Designing an antibody Fv against the OTU domain of Arabidopsis deubiquitinating enzyme 12

This site posed two chemical problems side by side. An exposed patch of tyrosine, proline, methionine and isoleucine offered nonpolar surface to bury, but beside it lay a cluster of lysines and an arginine, flexible charged groups that are costly to take out of water without a partner. The surface belonged to the OTU domain of OVARIAN TUMOR DOMAIN-containing deubiquitinating enzyme 12 from Arabidopsis thaliana, and the binder was an antibody Fv.

Target sequence: LCELKVSGDGNCQFRALSDQLYRSPEYHKQVRREVVKQLKECRSMYESYVPMKYKRYYKKMGKFGEWGDHITLQAAADRFAAKICLLTSFRDTCFIEIIPQYQAPKGVLWLSFWSEVHYNSLYDI

Starting design: VH: EVQLVQSGAEVKKPGASVKVSCKASGYTFTSHTMHWVRQAPGQGLEWIGYIIIAFRYSTYARKFQGRVTMTADTSTSTVYMELSSLRSEDTAVYYCARTSKGPSRVLGYWGQGTLVTVSS VL: DVQVTQSPSSLSASVGDRVTITCRSSQSITDDDGDNELSWYLHKPGKAPQLLIYEASNRASGVPDRFSGSGSGTDFTLTISSLQPEDFATYYCQQTYDARWTFGQGTKVEIK

Predicted structure:
Amino acid sequence: LCELKVSGDGNCQFRALSDQLYRSPEYHKQVRREVVKQLKECRSMYESYVPMKYKRYYKKMGKFGEWGDHITLQAAADRFAAKICLLTSFRDTCFIEIIPQYQAPKGVLWLSFWSEVHYNSLYDI
Amino acid sequence: EVQLVQSGAEVKKPGASVKVSCKASGYTFTSHTMHWVRQAPGQGLEWIGYIIIAFRYSTYARKFQGRVTMTADTSTSTVYMELSSLRSEDTAVYYCARTSKGPSRVLGYWGQGTLVTVSS
Amino acid sequence: DVQVTQSPSSLSASVGDRVTITCRSSQSITDDDGDNELSWYLHKPGKAPQLLIYEASNRASGVPDRFSGSGSGTDFTLTISSLQPEDFATYYCQQTYDARWTFGQGTKVEIK
Repeated sequence: LCELKVSGDGNCQFRALSDQLYRSPEYHKQVRREVVKQLKECRSMYESYVPMKYKRYYKKMGKFGEWGDHITLQAAADRFAAKICLLTSFRDTCFIEIIPQYQAPKGVLWLSFWSEVHYNSLYDI
Repeated sequence: EVQLVQSGAEVKKPGASVKVSCKASGYTFTSHTMHWVRQAPGQGLEWIGYIIIAFRYSTYARKFQGRVTMTADTSTSTVYMELSSLRSEDTAVYYCARTSKGPSRVLGYWGQGTLVTVSS
Repeated sequence: DVQVTQSPSSLSASVGDRVTITCRSSQSITDDDGDNELSWYLHKPGKAPQLLIYEASNRASGVPDRFSGSGSGTDFTLTISSLQPEDFATYYCQQTYDARWTFGQGTKVEIK
């Protein structure tokens, strides 16, 4: 696998998703907005996992530069009907699949996840 | 009934690691988050972090970032907290706690606690 | 991170006394909907902590009526209207306004 590195700022999850979805990281703002729409519109799917007031959470995630998390990844999988495959640096879990909760995936997005914070886009060579 | 049963007391030397377990029963293991809270002797409660078991995602208090790892085993319904590079000030009772059914921001169910003693 | 500070750090009281404990946050923890993101816990040595109050004023299931909470913004109060023998414990406030939670330092309520 080949890794396309994206900027190590608070947008990196959404840049990596943008690159997999649209073959360019530049649409990360649009990806973030769609993910936040999913969080807002389908609250019951996520709110039990959020350790703060849910409305505050999705408003926070709407701010550009805010670091995405695995809740935003699950929301992305659900919104885009895509399986998200993560290659991780975790010692005991090097591969994670995130599957849409209520529909069959229409595609697969490949990301790497480093040091518990950074996401990049992956390509097959 | 929701039950959280933790592993037994541990004695460790400085520089070692400890892995405390928390076995959950009485609910769907992946439907809630699990938090960890500790209390050192003569000190107050201190929040360590949480794991979202369904997503295998953890967030830690800044003080513990880089030294703590939370994991889960869905086959045994068990959450683990591992604390590395132990110091004497890490001597504490460690609790696992699950969020309540209603507000996900409150800890309604607690384990019995695990005493970890760090001494030379 | 949002910090919460309790007052007093300890107090001595007799059975039947009215006890008041305060908690002050470093910033407002009242959200846009008017909900107060503060909880109160009771903790006895050798026991797990017990939730008493959530959202500043709501009693958790099974908590006696003598426990009440009030406040908003940055200032919150736990009141025990008539202290019972089982109420001698340490009490903690906790904020849930941010994803990284914090506890107050605790207030120890001791028998006089």

All structures and outcomes described here were computed, and none was checked by experiment. Numbering runs sequentially along each chain rather than by an antibody scheme. Binder residues are labelled heavy or light, and all others belong to the target.

At the start, heavy Thr33, Ile52, Ala54 and Phe55 surrounded target Tyr49, while heavy Tyr50 and light Trp101 met target Pro51. Aspartates in the light chain's CDR-L1 and CDR-L3 faced target Lys53, Lys55, Arg56 and Lys59. Each variant was built on the best design so far, the working design, and compared with it.

1. Heavy A54K/S104P gave a large predicted gain and became the working design. In CDR-H2, heavy Ala54 had rested against target Tyr49. The lysine kept that contact and reached on to hydrogen-bond with target Gln101, a job suited to its long aliphatic stem and polar tip. In CDR-H3, heavy Ser104 had touched target Ser48 and hydrogen-bonded to the backbone of Glu47 and Val50, whereas the proline made no persistent contact at this stage. Proline may have compensated by stiffening the loop, but the contributions of the two changes could not be separated.

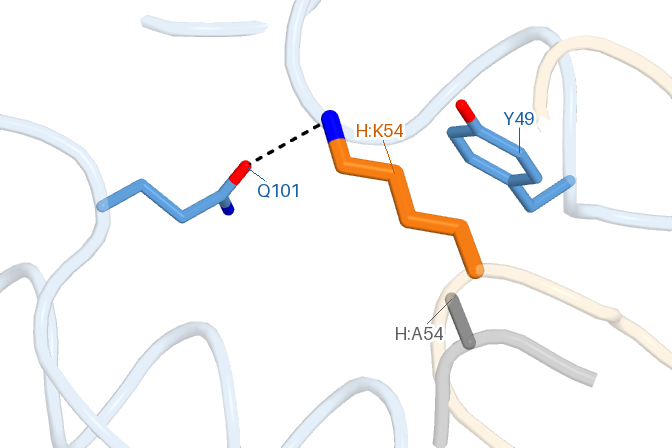
Heavy A54K beside target Tyr49 and Gln101, with the old side chain in gray, the new one in orange and target residues in blue. These views use one predicted model apiece and draw its polar contacts as dashes; only those that persist from model to model count as bonds in the text.

2. With heavy K54A/R105I and light D32Q/D35E, predicted affinity fell sharply, and the changes were dropped. The complex could not be modelled reliably, so only the former contacts were known. Heavy Lys54 had bonded to target Gln101, heavy Arg105 in CDR-H3 had lain along target Pro51, Met52 and Lys53, and light Asp32 and Asp35 in CDR-L1 had paired with target Lys59 and Lys53, respectively. Disturbing any of these could have contributed.

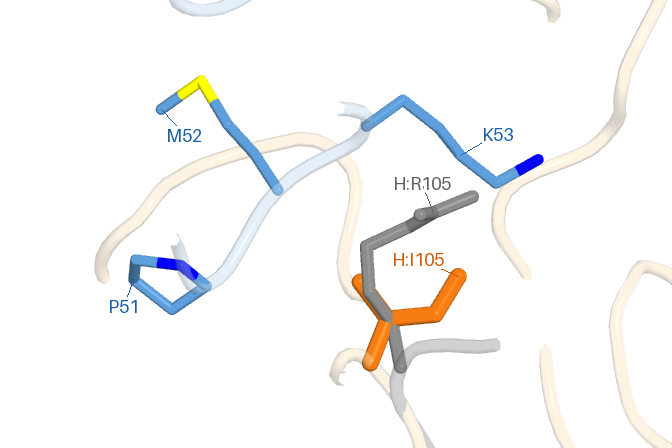
Heavy R105I with target Pro51, Met52 and Lys53.

3. Heavy I53V/R105F with light A99W/W101Y was a much poorer predicted binder and was set aside. Again no trustworthy binding arrangement emerged. In CDR-L3, light Trp101 had covered target Pro51 and hydrogen-bonded to its backbone, while light Ala99 had only grazed Pro51 and Met52. Heavy Arg105 had met the same stretch, and heavy Ile53 had made no lasting contact. Three new aromatic side chains around one short segment may have spoiled the fit, although no single change could be blamed.

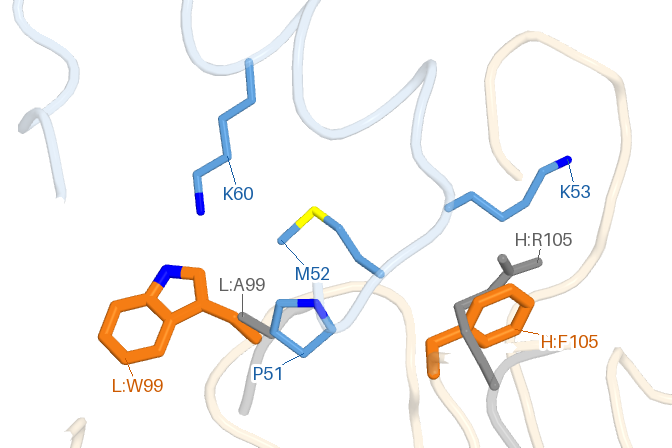
Heavy R105F and light A99W with target Pro51, Met52, Lys53 and Lys60.

4. Heavy R105F with light A99F left predicted affinity about where it was, and the working design stood. Heavy Phe105 covered target Pro51, Met52 and Lys53 as the arginine had, so a ring could fit there. Light Phe99 reached well beyond the alanine, settling against target Pro51, Met52, Tyr57 and Met61, and CDR-H1 gained backbone hydrogen bonds to target Ser48 and Tyr49. However, light Asp31 and Asp33 lost their salt bridges to target Lys53, as did light Asp98 to target Arg56. The new contacts and the lost charge pairs plausibly cancelled.

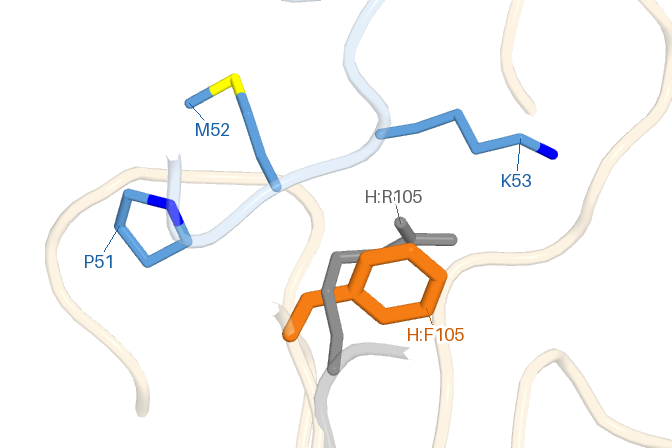
Heavy R105F with target Pro51, Met52 and Lys53.

5. Heavy H32F with light A99T made no appreciable difference to predicted binding and was not kept. Heavy His32 in CDR-H1 had no regular partner, and the phenylalanine merely brushed target Tyr49. Light Thr99 sat more closely against target Pro51 and Met52 than alanine had. A backbone hydrogen bond also appeared between heavy Thr30 and target Tyr49, and light Asp98 paired with target Lys60. Why these additions brought no benefit was unclear.

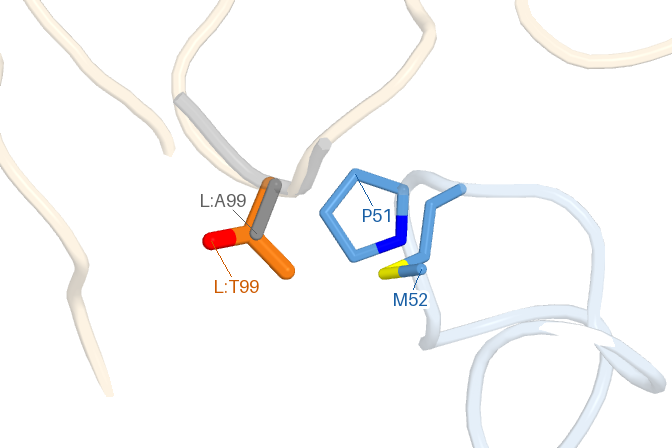
Light A99T with target Pro51 and Met52.

6. Heavy S58A/T99V/R105Y with light E37L produced a predicted gain, and all four changes were carried forward. Heavy Tyr105 took over the arginine's contacts with target Pro51, Met52 and Lys53. Its ring offered a flat face to proline and methionine without placing a positive charge beside lysine. In CDR-L1, light Glu37 had skimmed target Lys53, and the leucine skimmed Arg56 instead. Heavy positions 58 and 99 had no sustained target contact before or after, while light Ala99 settled onto target Pro51. The tyrosine was an attractive explanation, but it was never tested alone.

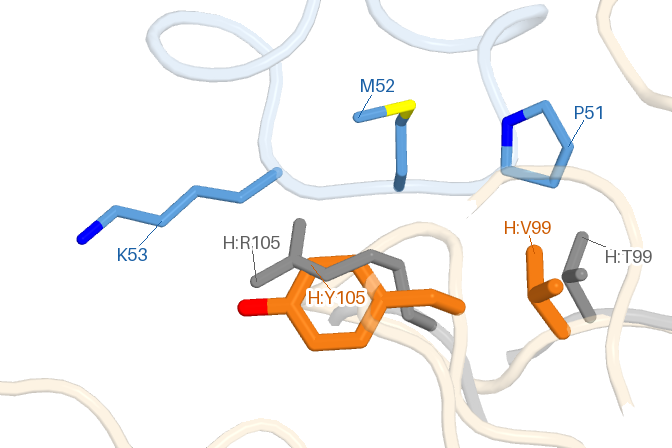
Heavy R105Y/T99V with target Pro51, Met52 and Lys53.

7. Light A99T, now on its own, lowered predicted affinity, so the alanine stayed. Threonine kept the contact with target Pro51 and added Met52, which did not account for the loss. Its branched, polar side chain may have fitted this nonpolar spot less comfortably in the new working design.

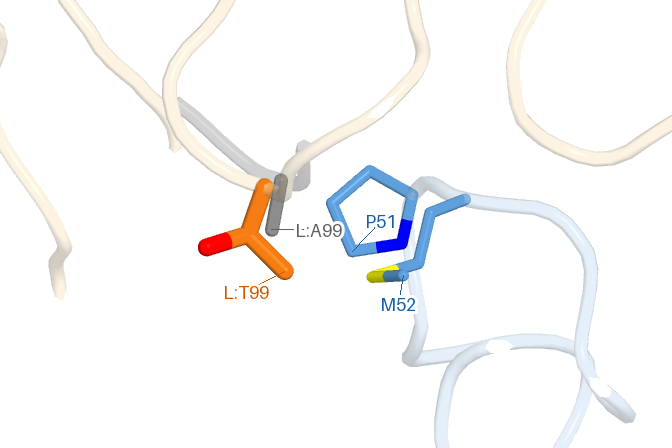
Light A99T beside target Pro51 and Met52.

8. Heavy H32F alone was neither a better nor a poorer predicted binder and was not adopted. Histidine and phenylalanine both made only glancing contact with target Tyr49, suggesting that a more hydrophobic ring had little to bury there. Target Lys53 lost its packing with light Asp31 and its salt bridge with light Asp33, at no evident net cost.

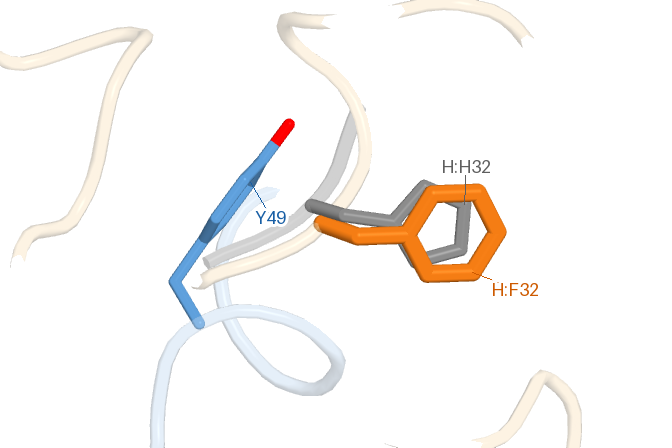
Heavy H32F with target Tyr49.

9. Heavy I52Y caused a large predicted loss and was rejected. The CDR-H2 isoleucine had fitted against target Tyr49 and Ile71; tyrosine kept Tyr49 but exchanged Ile71 for His70. Heavy Tyr50 gained hydrogen bonds to target His70 and the Tyr49 backbone, but heavy Lys54 lost hold of both Tyr49 and Gln101. The ring was probably too long for a space suited to a compact aliphatic group, and appeared to rearrange its neighbours.

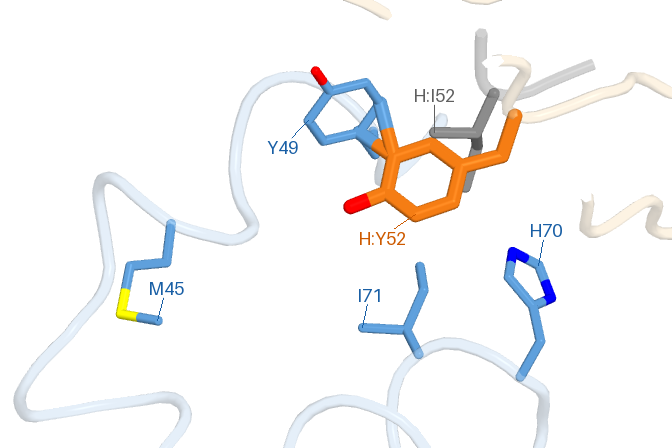
Heavy I52Y with target Met45, Tyr49, His70 and Ile71.

10. After light D33Y, predicted affinity dropped steeply, and the aspartate was retained. Its carboxylate in CDR-L1 had bridged target Lys53 and Lys55. Tyrosine lay against Lys55 and hydrogen-bonded to it, but could not balance its charge. Light Asp31 also let go of target Lys53, and heavy Glu82 came near the like-charged target Asp92. Weaker charge complementarity was the likely cause.

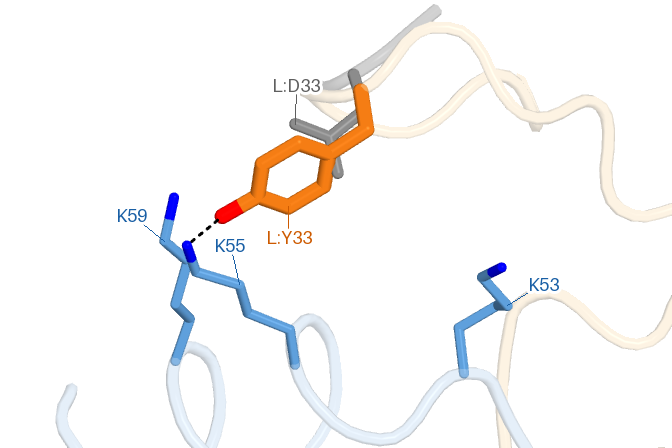
Light D33Y with target Lys53, Lys55 and Lys59.

11. Heavy P103I was a better predicted binder and became the working design. Neither residue at this CDR-H3 position held a steady contact with the target, and target Lys53 lost its packing with light Asp31 and its salt bridge with light Asp33. The contacts therefore did not explain the gain. Replacing the first of two consecutive prolines may have let the loop adopt a more favorable shape.

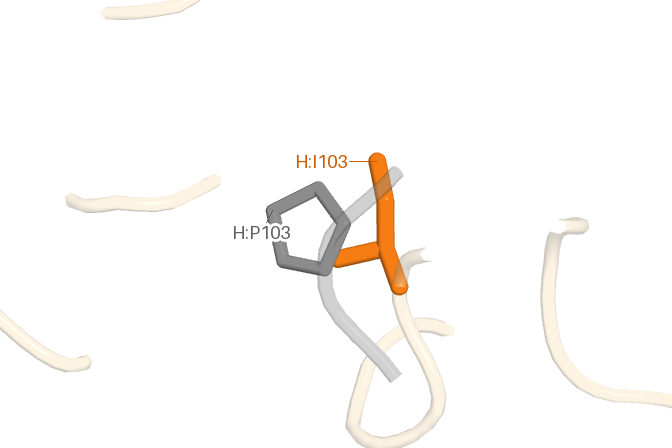
Heavy P103I, with no target residue near enough to be drawn.

12. Light N58K/A99Y brought a predicted loss and went no further. Light position 58 in CDR-L2 made no lasting contact as either residue, though lysine added positive charge to a binder facing a basic site. Light Tyr99 extended the alanine's contact with target Pro51 to Met52 and Lys60. Meanwhile, CDR-H2 gained contacts with target Asp69 and His70, heavy Lys54 and Phe55 lost target Gln101, and heavy Thr30 lost its backbone bond to target Tyr49. The added bulk may have shifted the Fv, but either change could have been responsible.

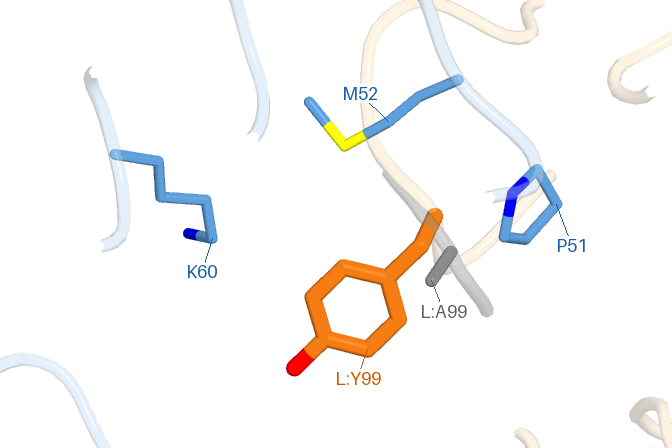
Light A99Y with target Pro51, Met52 and Lys60.

13. Heavy Y105W with light D98G cut predicted affinity severely, and neither change was kept. The tryptophan still met target Met52 and Lys53 but no longer covered Pro51. Glycine in CDR-L3 removed the carboxylate that had paired with target Arg56 and Lys60, and may have loosened the loop. Despite some new contacts elsewhere, heavy Lys54, Phe55 and Pro104 lost target Gln101, Ile71 and Ser48, respectively. Both changes gave up plausible anchors, so the cost could not be assigned to either.

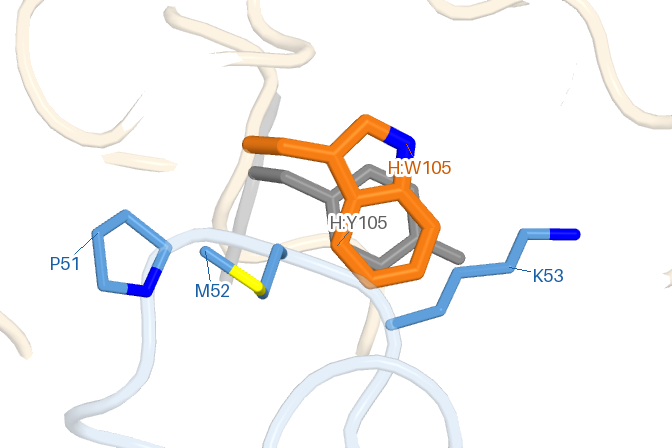
Heavy Y105W with target Pro51, Met52 and Lys53.

14. Light W101V made a far poorer predicted binder, leaving the working design unchanged. The indole had provided both a broad face for target Pro51 and a hydrogen-bond donor for its backbone. Valine supplied neither. Heavy Thr30 and Thr33 also lost target Tyr49, light Asp33 lost its salt bridge to target Lys55, and new heavy-chain contacts appeared with target Tyr46, Ile98 and Glu116. This suggested that the tryptophan helped to position the whole Fv.

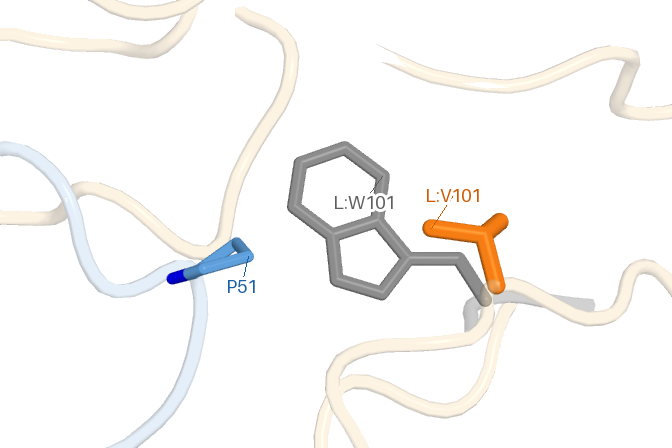
Light W101V with target Pro51.

15. Heavy G102Y with light L37F/T96G/A99T resulted in a predicted loss and was discarded. Heavy Tyr102, like the glycine, found no steady partner, and light position 96 stayed at the fringe of target Pro51 and Met52. Light Leu37 had by now settled against target Lys53, and phenylalanine added Arg56, while light Thr99 again added target Met52. Other contacts formed too, but heavy Pro104 left target Ser48, heavy Tyr105 left target Pro51, and light Asp32 lost its salt bridge to target Lys59. Exchanging glycines in two loops may have altered their shapes, though light A99T had already been unfavorable alone.

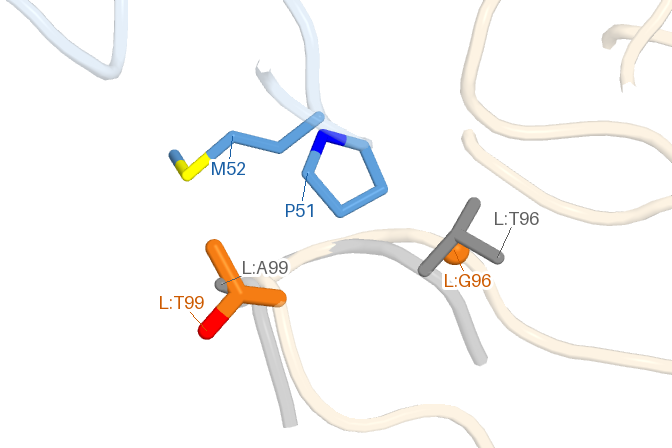
Light T96G/A99T with target Pro51 and Met52.

The best design overall was variant 11, a far better predicted binder than the start, with a confidently modelled interface. It carried heavy A54K/S58A/T99V/P103I/S104P/R105Y and light E37L.

Final design: VH: EVQLVQSGAEVKKPGASVKVSCKASGYTFTSHTMHWVRQAPGQGLEWIGYIIIKFRYATYARKFQGRVTMTADTSTSTVYMELSSLRSEDTAVYYCARVSKGIPYVLGYWGQGTLVTVSS VL: DVQVTQSPSSLSASVGDRVTITCRSSQSITDDDGDNLLSWYLHKPGKAPQLLIYEASNRASGVPDRFSGSGSGTDFTLTISSLQPEDFATYYCQQTYDARWTFGQGTKVEIK

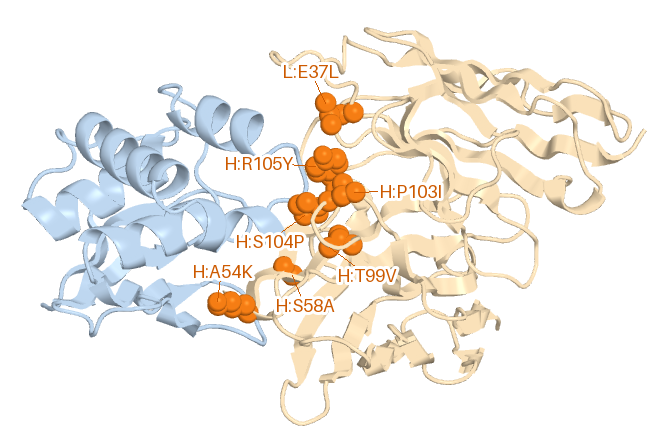
The whole final complex, with the target in pale blue, the binder in pale orange and the side chains that differ from the start as orange spheres.

The predictions favored a binder that matched each part of the site in kind. Around target Tyr49 and Ile71, that meant a compact aliphatic residue at heavy 52, supported by heavy Thr33 and Phe55. The best design also had a long hydrogen-bond donor at heavy 54 reaching target Gln101, and heavy Pro104 lying against target Ser48 and Val50, although these two were only introduced together. At heavy 103, isoleucine was preferred to proline despite making no steady contact.

At target Pro51, the predictions favored tryptophan at light 101, accompanied by heavy Tyr50 and a small residue at light 99. Tyrosine at heavy 105 spanned target Pro51 to Lys53, as arginine and phenylalanine also could. Along the basic edge they favored carboxylates: light Asp32 for target Lys59, light Asp33 for target Lys55, light Asp35 and Glu55 for target Lys53, and light Asp98 for target Arg56 and Lys60.

The clearest things to avoid, each tested alone, were a large ring at heavy 52, a neutral aromatic in place of light Asp33, and a small aliphatic in place of light Trp101. Variants that removed the charge at light 32 or 98 also showed large predicted losses, though in company with other changes. No variant that enlarged light 99 gave a predicted gain, even when the new side chain touched more of the target.